# Nanobody Substitutions Against an HMG Box

The target was an HMG box domain-containing protein from Oxyuridae, possibly represented here by a single domain.

Target sequence: MAPKAEGRKKKDPNAPKQPLSAYFLWLSENRERIKTEHPDAKITEISKIAGAEWGQITDKTRWEEMAKKEKERYQREMTAYEQSKQQ

Its site comprised helical surfaces, including target Tyr23, Phe24, Leu27, Arg31 and Ile43, and neighbouring loops carrying several lysines. The binder was a 118-residue nanobody.

Starting design: EVQLVESGGGLVQPGGSLRLSCAASDYRFSRYIMGWYRQAPGKGREFVAAIDVIGGTDYADSVKGRFTISRDNSKNTVYLQMNSLRAEDTAVYYCAAAGPFTGEWSYWGQGTQVTVSS

A model of the two together, with the target as the first chain:
């Protein structure tokens, strides 16, 4: 069991953002609509509703392709970020 | 499966501030909704704040404007910044994690005590 990092690590605003999965890319496009449709729902209820909607989608190719591009973007940005830290 | 360990509690004067941390032992931390609940003596556990995977937040009305939830997925850690503390904020604060599809709070920490007292 290894302890997690100490408090010396700070969020680097120049570090690339983590890539989102297909579901979370779809969620980022749809969360506001779902909140508008369910104005009293708590964050976990929004998550249940969103999960149910995602489960009903038969063709997820669009978001799976977006997730692949996100992973490629992240890999490119991490390479550039690591090089910039040399100085 | 997910182990959650809270820290940062303590004794503070009214109007003071504390920052709670919750470290998760699971590399899948980035997939969970993270939240904070609290339980005062003789009362039920009540919702305080939550943050989803894409950064959306939700707060109990009693803490809006005073508490801020945030997460750092690179450290598998969720934070609760508590400002302008009041006596009624005295409670054991629990970190919790919910699955992104079920919305069920399935994992809980053991809690950290926050006491607001002059």
């Amino acid at each position: 069991m290894a302890p997690k990092a100490e408090g010396r690590k700070k969020k680097d605003p120049n570090a690339p953002k983590q890539p989102l999965s297909a579901y979370f890319l779809w969620l980022s496009e749809n969360r506001e609509r779902i909140k508008t449709e369910h104005p009293d729902a708590k964050i976990t209820e929004i998550s249940k509703i969103a999960g149910a909607e995602w489960g009903q989608i038969t063709d997820k190719t669009r978001w799976e392709e977006m997730a692949k591009k996100e992973k490629e973007r992240y890999q490119r940005e991490m390479t550039a970020y690591e090089q910039s830290k040399q100085q | 499966e997910v182990q959650l360990v809270e820290s940062g509690g303590g004794l503070v004067q009214p109007g003071g501030s504390l920052r709670l941390s919750c470290a998760a032992s699971d590399y899948r931390f980035s997939r969970y909704i993270m939240g904070w609940y609290r339980q005062a003596p003789g009362k039920g556990r009540e919702f305080v704040a939550a943050i989803d995977v894409i950064g959306g937040t939700d707060y109990a009305d009693s803490v809006k404007g005073r508490f801020t939830i945030s997460r750092d997925n690179s450290k598998n850690t969720v934070y609760l910044q508590m400002n302008s503390l009041r006596a009624e904020d005295t409670a054991v604060y629990y970190c919790a994690a919910a699955g992104p599809f079920t919305g069920e709070w399935s994992y809980w920490g053991q809690g950290t005590q926050v006491t607001v007292s002059s």

All structures and binding outcomes here were computed, and none came from an experiment. Numbering runs sequentially along each chain, without an antibody scheme. Each step modified the template, the best design up to that point.

## Step 1. D52E and T102W

The predicted outcome of D52E with T102W was a loss of binding. In CDR2, binder Asp52 had formed a salt bridge with target Arg31 and rested against Ile43, while Thr102 in CDR3 only grazed target Lys48. The variant could not be placed reliably, leaving the cause unresolved.

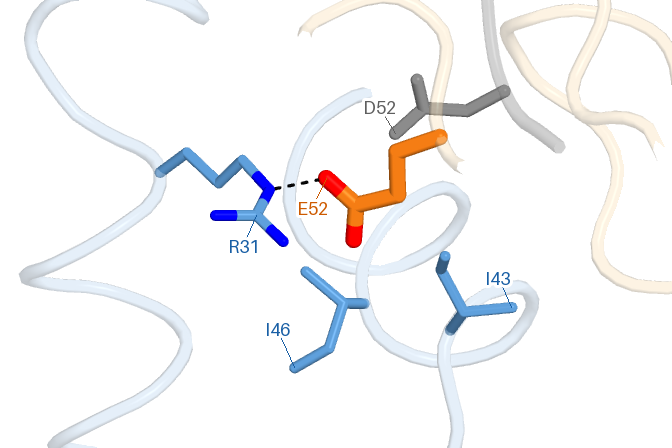
D52E near target Arg31, Ile43 and Ile46, with the old side chain gray, the new one orange and target residues blue, as in all close-ups. Throughout, dashed lines are the polar contacts of just the one model drawn; only those that persist from model to model count as bonds in the text.

## Step 2. G56S and T102S

With G56S and T102S applied, predicted binding stayed about flat. Binder Gly56 in CDR2 had lightly brushed target Arg31 and Ile43, and Thr102 was similarly peripheral. The serines' contacts were uncertain because the pose was unreliable, and the template was retained.

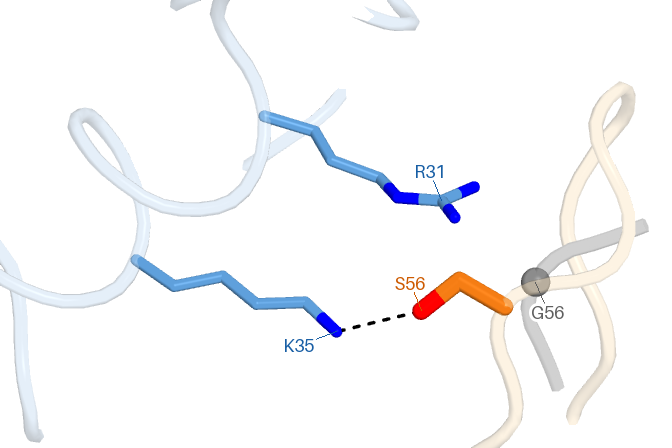
G56S near target Arg31 and Lys35.

## Step 3. A50L

Incorporating A50L reduced predicted affinity. The small binder Ala50 in CDR2 had nestled against target Ile43. Leucine may have crowded that spot, although no dependable pose emerged to show it.

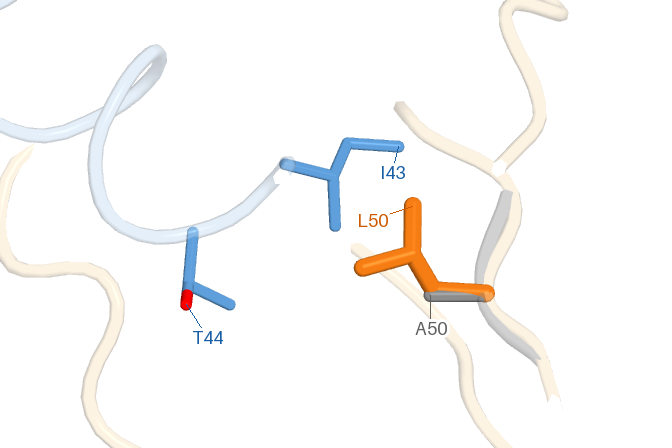
A50L laid onto the earlier design's pose, near target Ile43 and Thr44.

## Step 4. A50W and D58F

The computed outcome of A50W with D58F was weaker binding. Both binder positions had touched target Ile43, and Asp58 in CDR2 had hydrogen-bonded to its backbone, which a phenylalanine side chain cannot do. Either crowding or that missing bond could have mattered, but the pose was again uncertain.

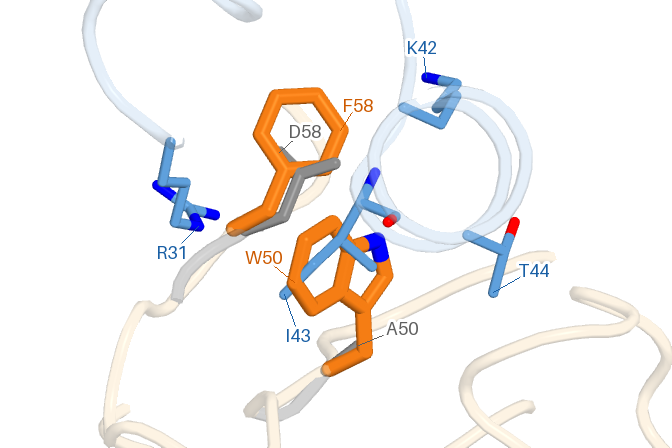
D58F and A50W laid onto the earlier design's pose, near target Arg31, Lys42, Ile43 and Thr44.

## Step 5. T57S and F101Q

When T57S and F101Q were applied, predicted binding went up, and this variant became the template. Binder Ser57 in CDR2 skimmed target Ile43 as threonine had, and Gln101 in CDR3 lay against target Tyr23 as phenylalanine had.

The pose shifted, however: binder Pro100 gained a backbone hydrogen bond to target Tyr23, while binder Ile54 left target Phe24. The new seating may have helped, though this step could not separate the two substitutions.

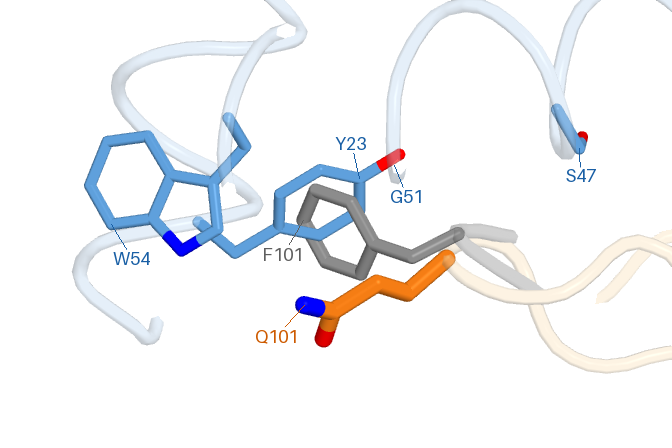
F101Q near target Tyr23, Ser47, Gly51 and Trp54, with the old binder laid onto the new pose.

## Step 6. I54F

Incorporating I54F boosted predicted affinity greatly, and it was carried forward. In the shifted pose, binder Ile54 in CDR2 had only grazed target Arg31. Phenylalanine lay against target Phe24, Leu27, Ser28 and Arg31, although binder Asp52 lost its packing with that arginine. The broad ring probably covered nonpolar surface that isoleucine no longer reached.

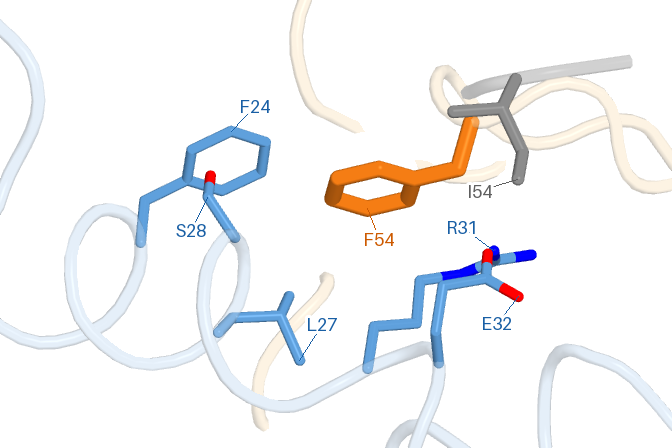
I54F near target Phe24, Leu27, Ser28, Arg31 and Glu32.

## Step 7. F54W and P100F

The predicted outcome of F54W with P100F was a large loss of binding. Binder Trp54 kept the phenylalanine's contacts except target Ser28. In CDR3, Phe100 added packing on target Tyr23 and Leu27 but lost the backbone bond to Tyr23.

The binder's own Arg31, in CDR1, also lost its hydrogen bond to the target Gln18 backbone and its contacts with Leu20 and Phe24. Two larger rings may have been too much for one patch.

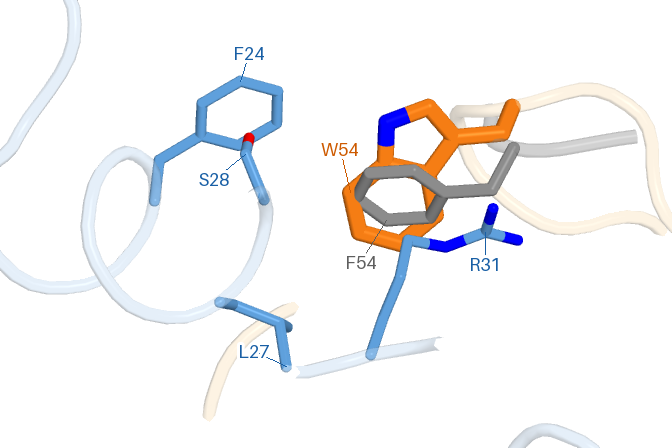
F54W near target Phe24, Leu27, Ser28 and Arg31.

## Step 8. G56D and P100L

With G56D and P100L applied, modelled binding stayed roughly level, so neither was kept. Binder Asp56 formed salt bridges with target Arg31 and Lys35 but sat near the like-charged Glu32. Leu100 preserved the backbone bonds to target Tyr23 and Ser47 and added contact with Leu27, while binder Ala50 left target Ile43. Gains and costs may have cancelled.

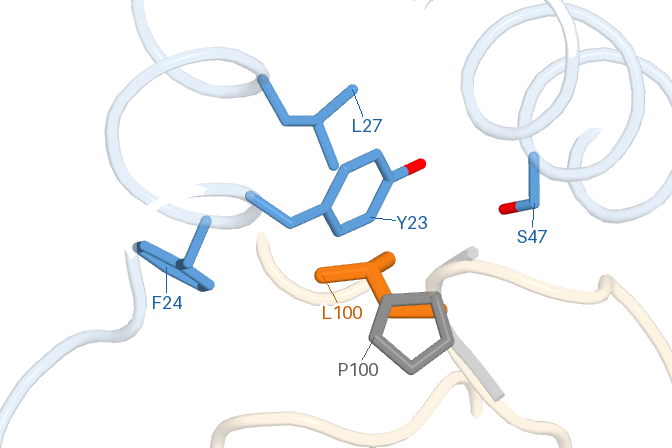
P100L near target Tyr23, Phe24, Leu27 and Ser47.

## Step 9. G99D

Incorporating G99D lowered predicted affinity. Like glycine, binder Asp99 in CDR3 scarcely reached target Ser47. Elsewhere, binder Arg31 lost target Gln18 and Leu20, and binder Ile33 in CDR1 lost target Thr44. These indirect losses suggested that the loop needed glycine's small size or backbone freedom.

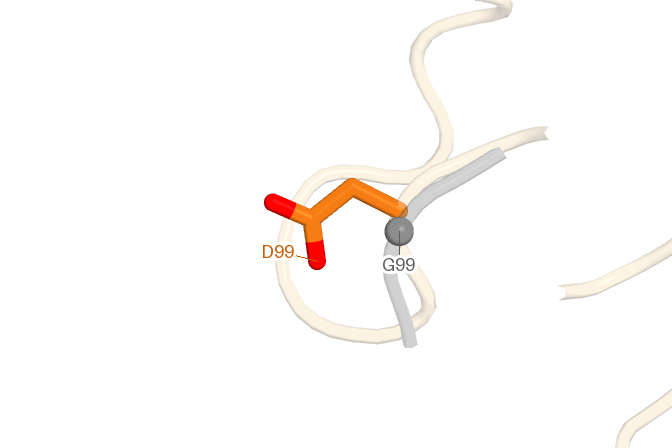
G99D, with no target residue close enough to draw.

## Step 10. Y32R and P100L

The computed outcome of Y32R with P100L was much weaker binding. Binder position 32 in CDR1 made no lasting target contact before or after, while Leu100 lost proline's hold on target Tyr23, Phe24 and Ser47. Binder Arg31 and Ile33 lost the same contacts as in step 9, though binder Glu104 gained packing against target Lys48.

Because leucine had kept its contacts in step 8, Y32R may have disturbed the loops, but it was never tested alone.

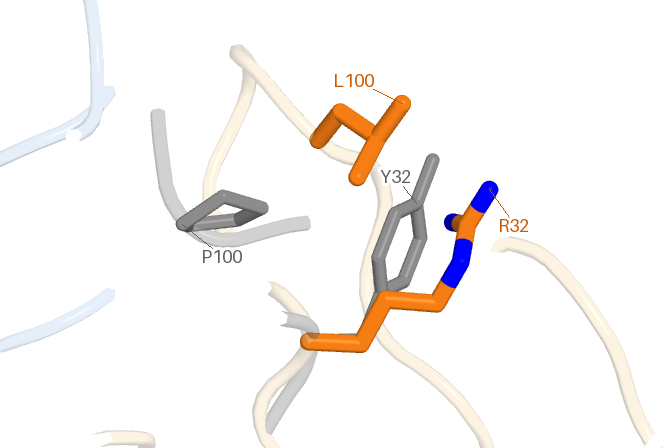
P100L and Y32R, with the old binder laid onto the new pose and no target residue close enough to draw.

## Step 11. R31E

When R31E was applied, predicted binding went down. Binder Glu31 still touched target Phe24 but lost Leu20 and the bond to the Gln18 backbone, and binder Pro100 slipped off Phe24. Glutamate is shorter than arginine and cannot donate a hydrogen bond to a backbone carbonyl, a plausible reason for the loss.

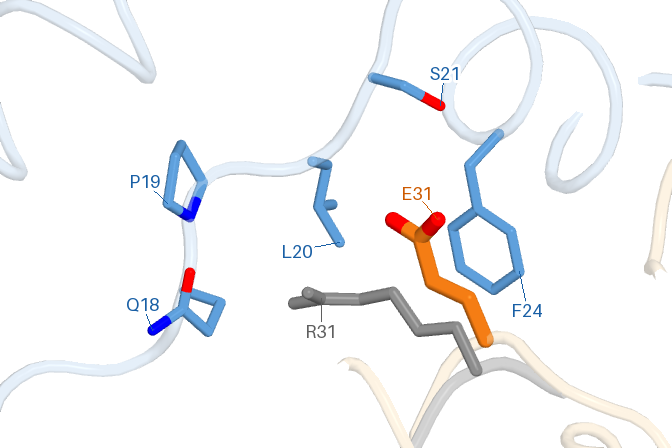
R31E near target Gln18, Pro19, Leu20, Ser21 and Phe24.

## Step 12. D26N and E104N

Incorporating D26N and E104N reduced predicted affinity. In CDR1, binder Asn26 lost aspartate's faint contact with target Lys9. In CDR3, Asn104 hydrogen-bonded to target Lys48, previously only grazed, as did the backbones of binder Thr102 and Gly103.

Binder Arg31 switched its backbone partner from target Gln18 to Pro19, and binder Ala50 left target Ile43. Removing two negative charges near lysines may have outweighed the added bonds.

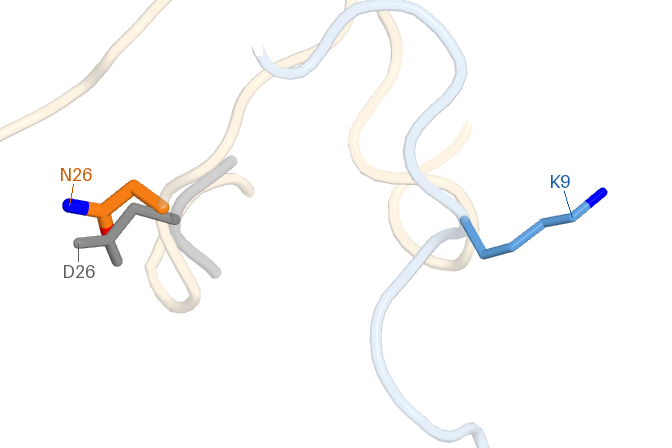
D26N near target Lys9.

## Step 13. G99E

The predicted outcome of G99E was a large drop in binding. Binder Glu99 found no stable partner, binder Pro100 lost its bond to target Ser47, and binder Arg31 lost its bond to target Gln18. As with aspartate, a side chain here seemed to unsettle other contacts.

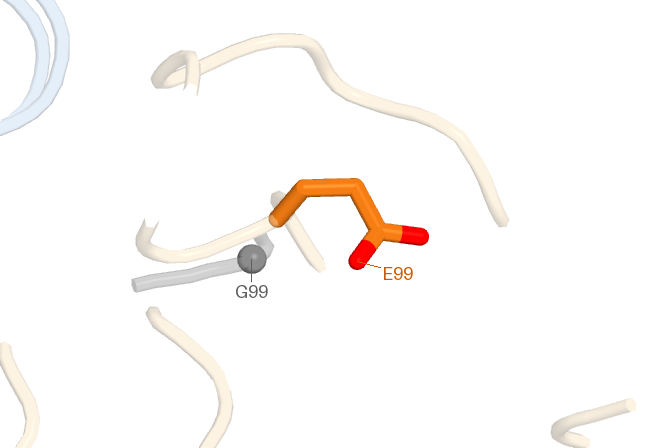
G99E, with no target residue close enough to draw.

## Step 14. Q101F

With Q101F applied, computed binding fell sharply. Both binder side chains rested on target Tyr23, so the local contact did not explain the change. However, binder Arg31 traded target Gln18 for Pro19 and lost Leu20, and binder Ala50 left target Ile43. This lone reversal suggested that glutamine supported the overall seating and had contributed in step 5.

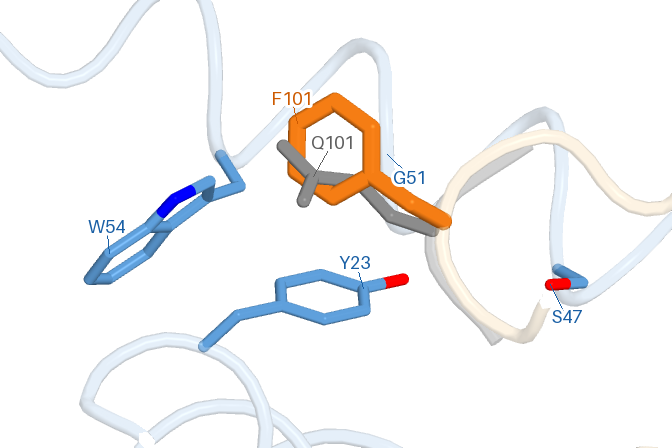
Q101F near target Tyr23, Ser47, Gly51 and Trp54.

## Step 15. V53P and G56D

Incorporating V53P and G56D raised predicted affinity, and both entered the template. Binder Pro53 in CDR2 kept valine's contact with target Phe24. Asp56 again replaced glycine's slight contacts with salt bridges to target Arg31 and Lys35, despite nearby Glu32. Proline may have stiffened the loop while aspartate supplied complementary charge, but neither was tested alone.

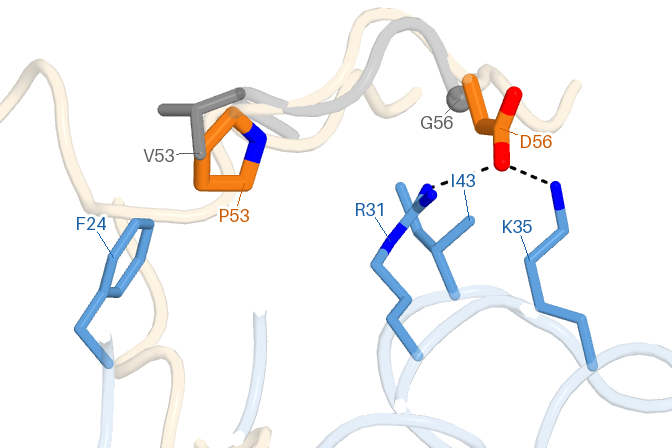
G56D and V53P near target Phe24, Arg31, Lys35 and Ile43.

## Step 16. D52E and F54Q

The modelled outcome of D52E with F54Q was a large loss of binding. Binder Glu52 retained the salt bridge to target Arg31 but lost Ile43. Gln54 only brushed target Phe24, giving up the ring's extensive packing. Given step 6, the missing ring was the likelier cause, although both substitutions may have contributed.

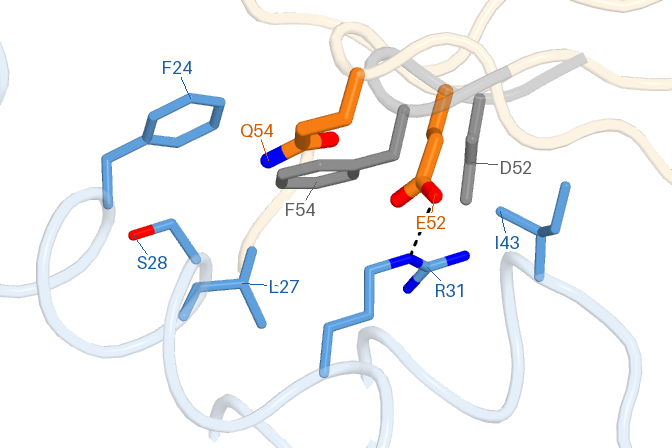
F54Q and D52E near target Phe24, Leu27, Ser28, Arg31 and Ile43.

## Step 17. F54R and G99Y

When F54R and G99Y were applied, predicted binding dropped steeply. No trustworthy pose emerged. Binder Arg54 would bring positive charge toward target Arg31 in place of the packed ring, and Tyr99 would add bulk where glycine had skimmed target Ser47. Either could have been responsible.

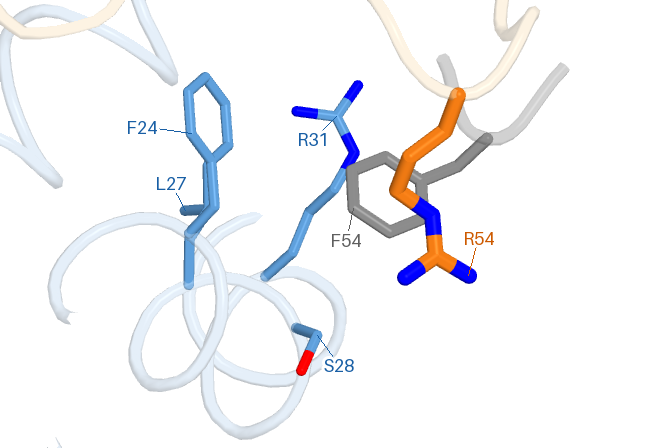
F54R near target Phe24, Leu27, Ser28 and Arg31.

## What the Predictions Favor

The best design came from step 15 and carried V53P, I54F, G56D, T57S and F101Q. It was predicted to bind far better than the start, with a confidently modelled interface.

Final design: EVQLVESGGGLVQPGGSLRLSCAASDYRFSRYIMGWYRQAPGKGREFVAAIDPFGDSDYADSVKGRFTISRDNSKNTVYLQMNSLRAEDTAVYYCAAAGPQTGEWSYWGQGTQVTVSS

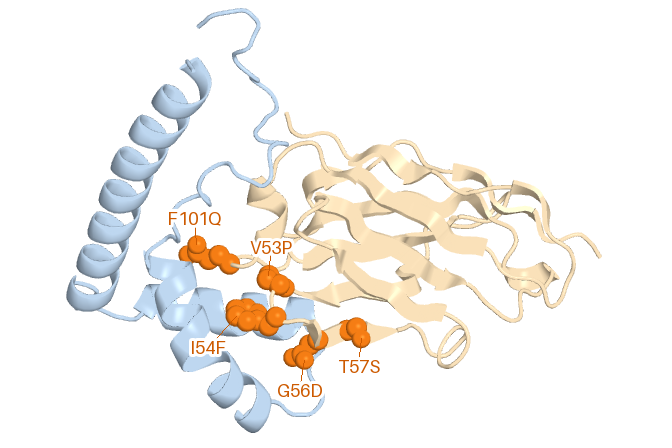
The final complex, with the target pale blue, the binder pale orange and side chains that differ from the start as orange spheres.

The predictions favor covering the target's Phe24 and Leu27 patch with binder Phe54, while Pro53 and Pro100 also rest on Phe24. In CDR3, they favor Gly99, backbone bonds from position 100 to target Tyr23 and Ser47, and Gln101 against Tyr23. Binder Arg31 suits the target's Gln18 backbone and Leu20, while a small Ala50 and a hydrogen-bonding Asp58 suit target Ile43.

Acidic binder residues complement the basic rim: Asp52 and Asp56 at target Arg31, Asp56 also at Lys35, Glu104 at Lys48, and Asp26 near Lys9.

The predictions argue against added bulk at binder position 50, charge reversal at 31, phenylalanine at 101 and replacing Gly99. On the evidence of paired substitutions only, they also disfavor tryptophan or polar side chains at 54, glutamate at 52, arginine at 32, and neutralizing 26 and 104 together.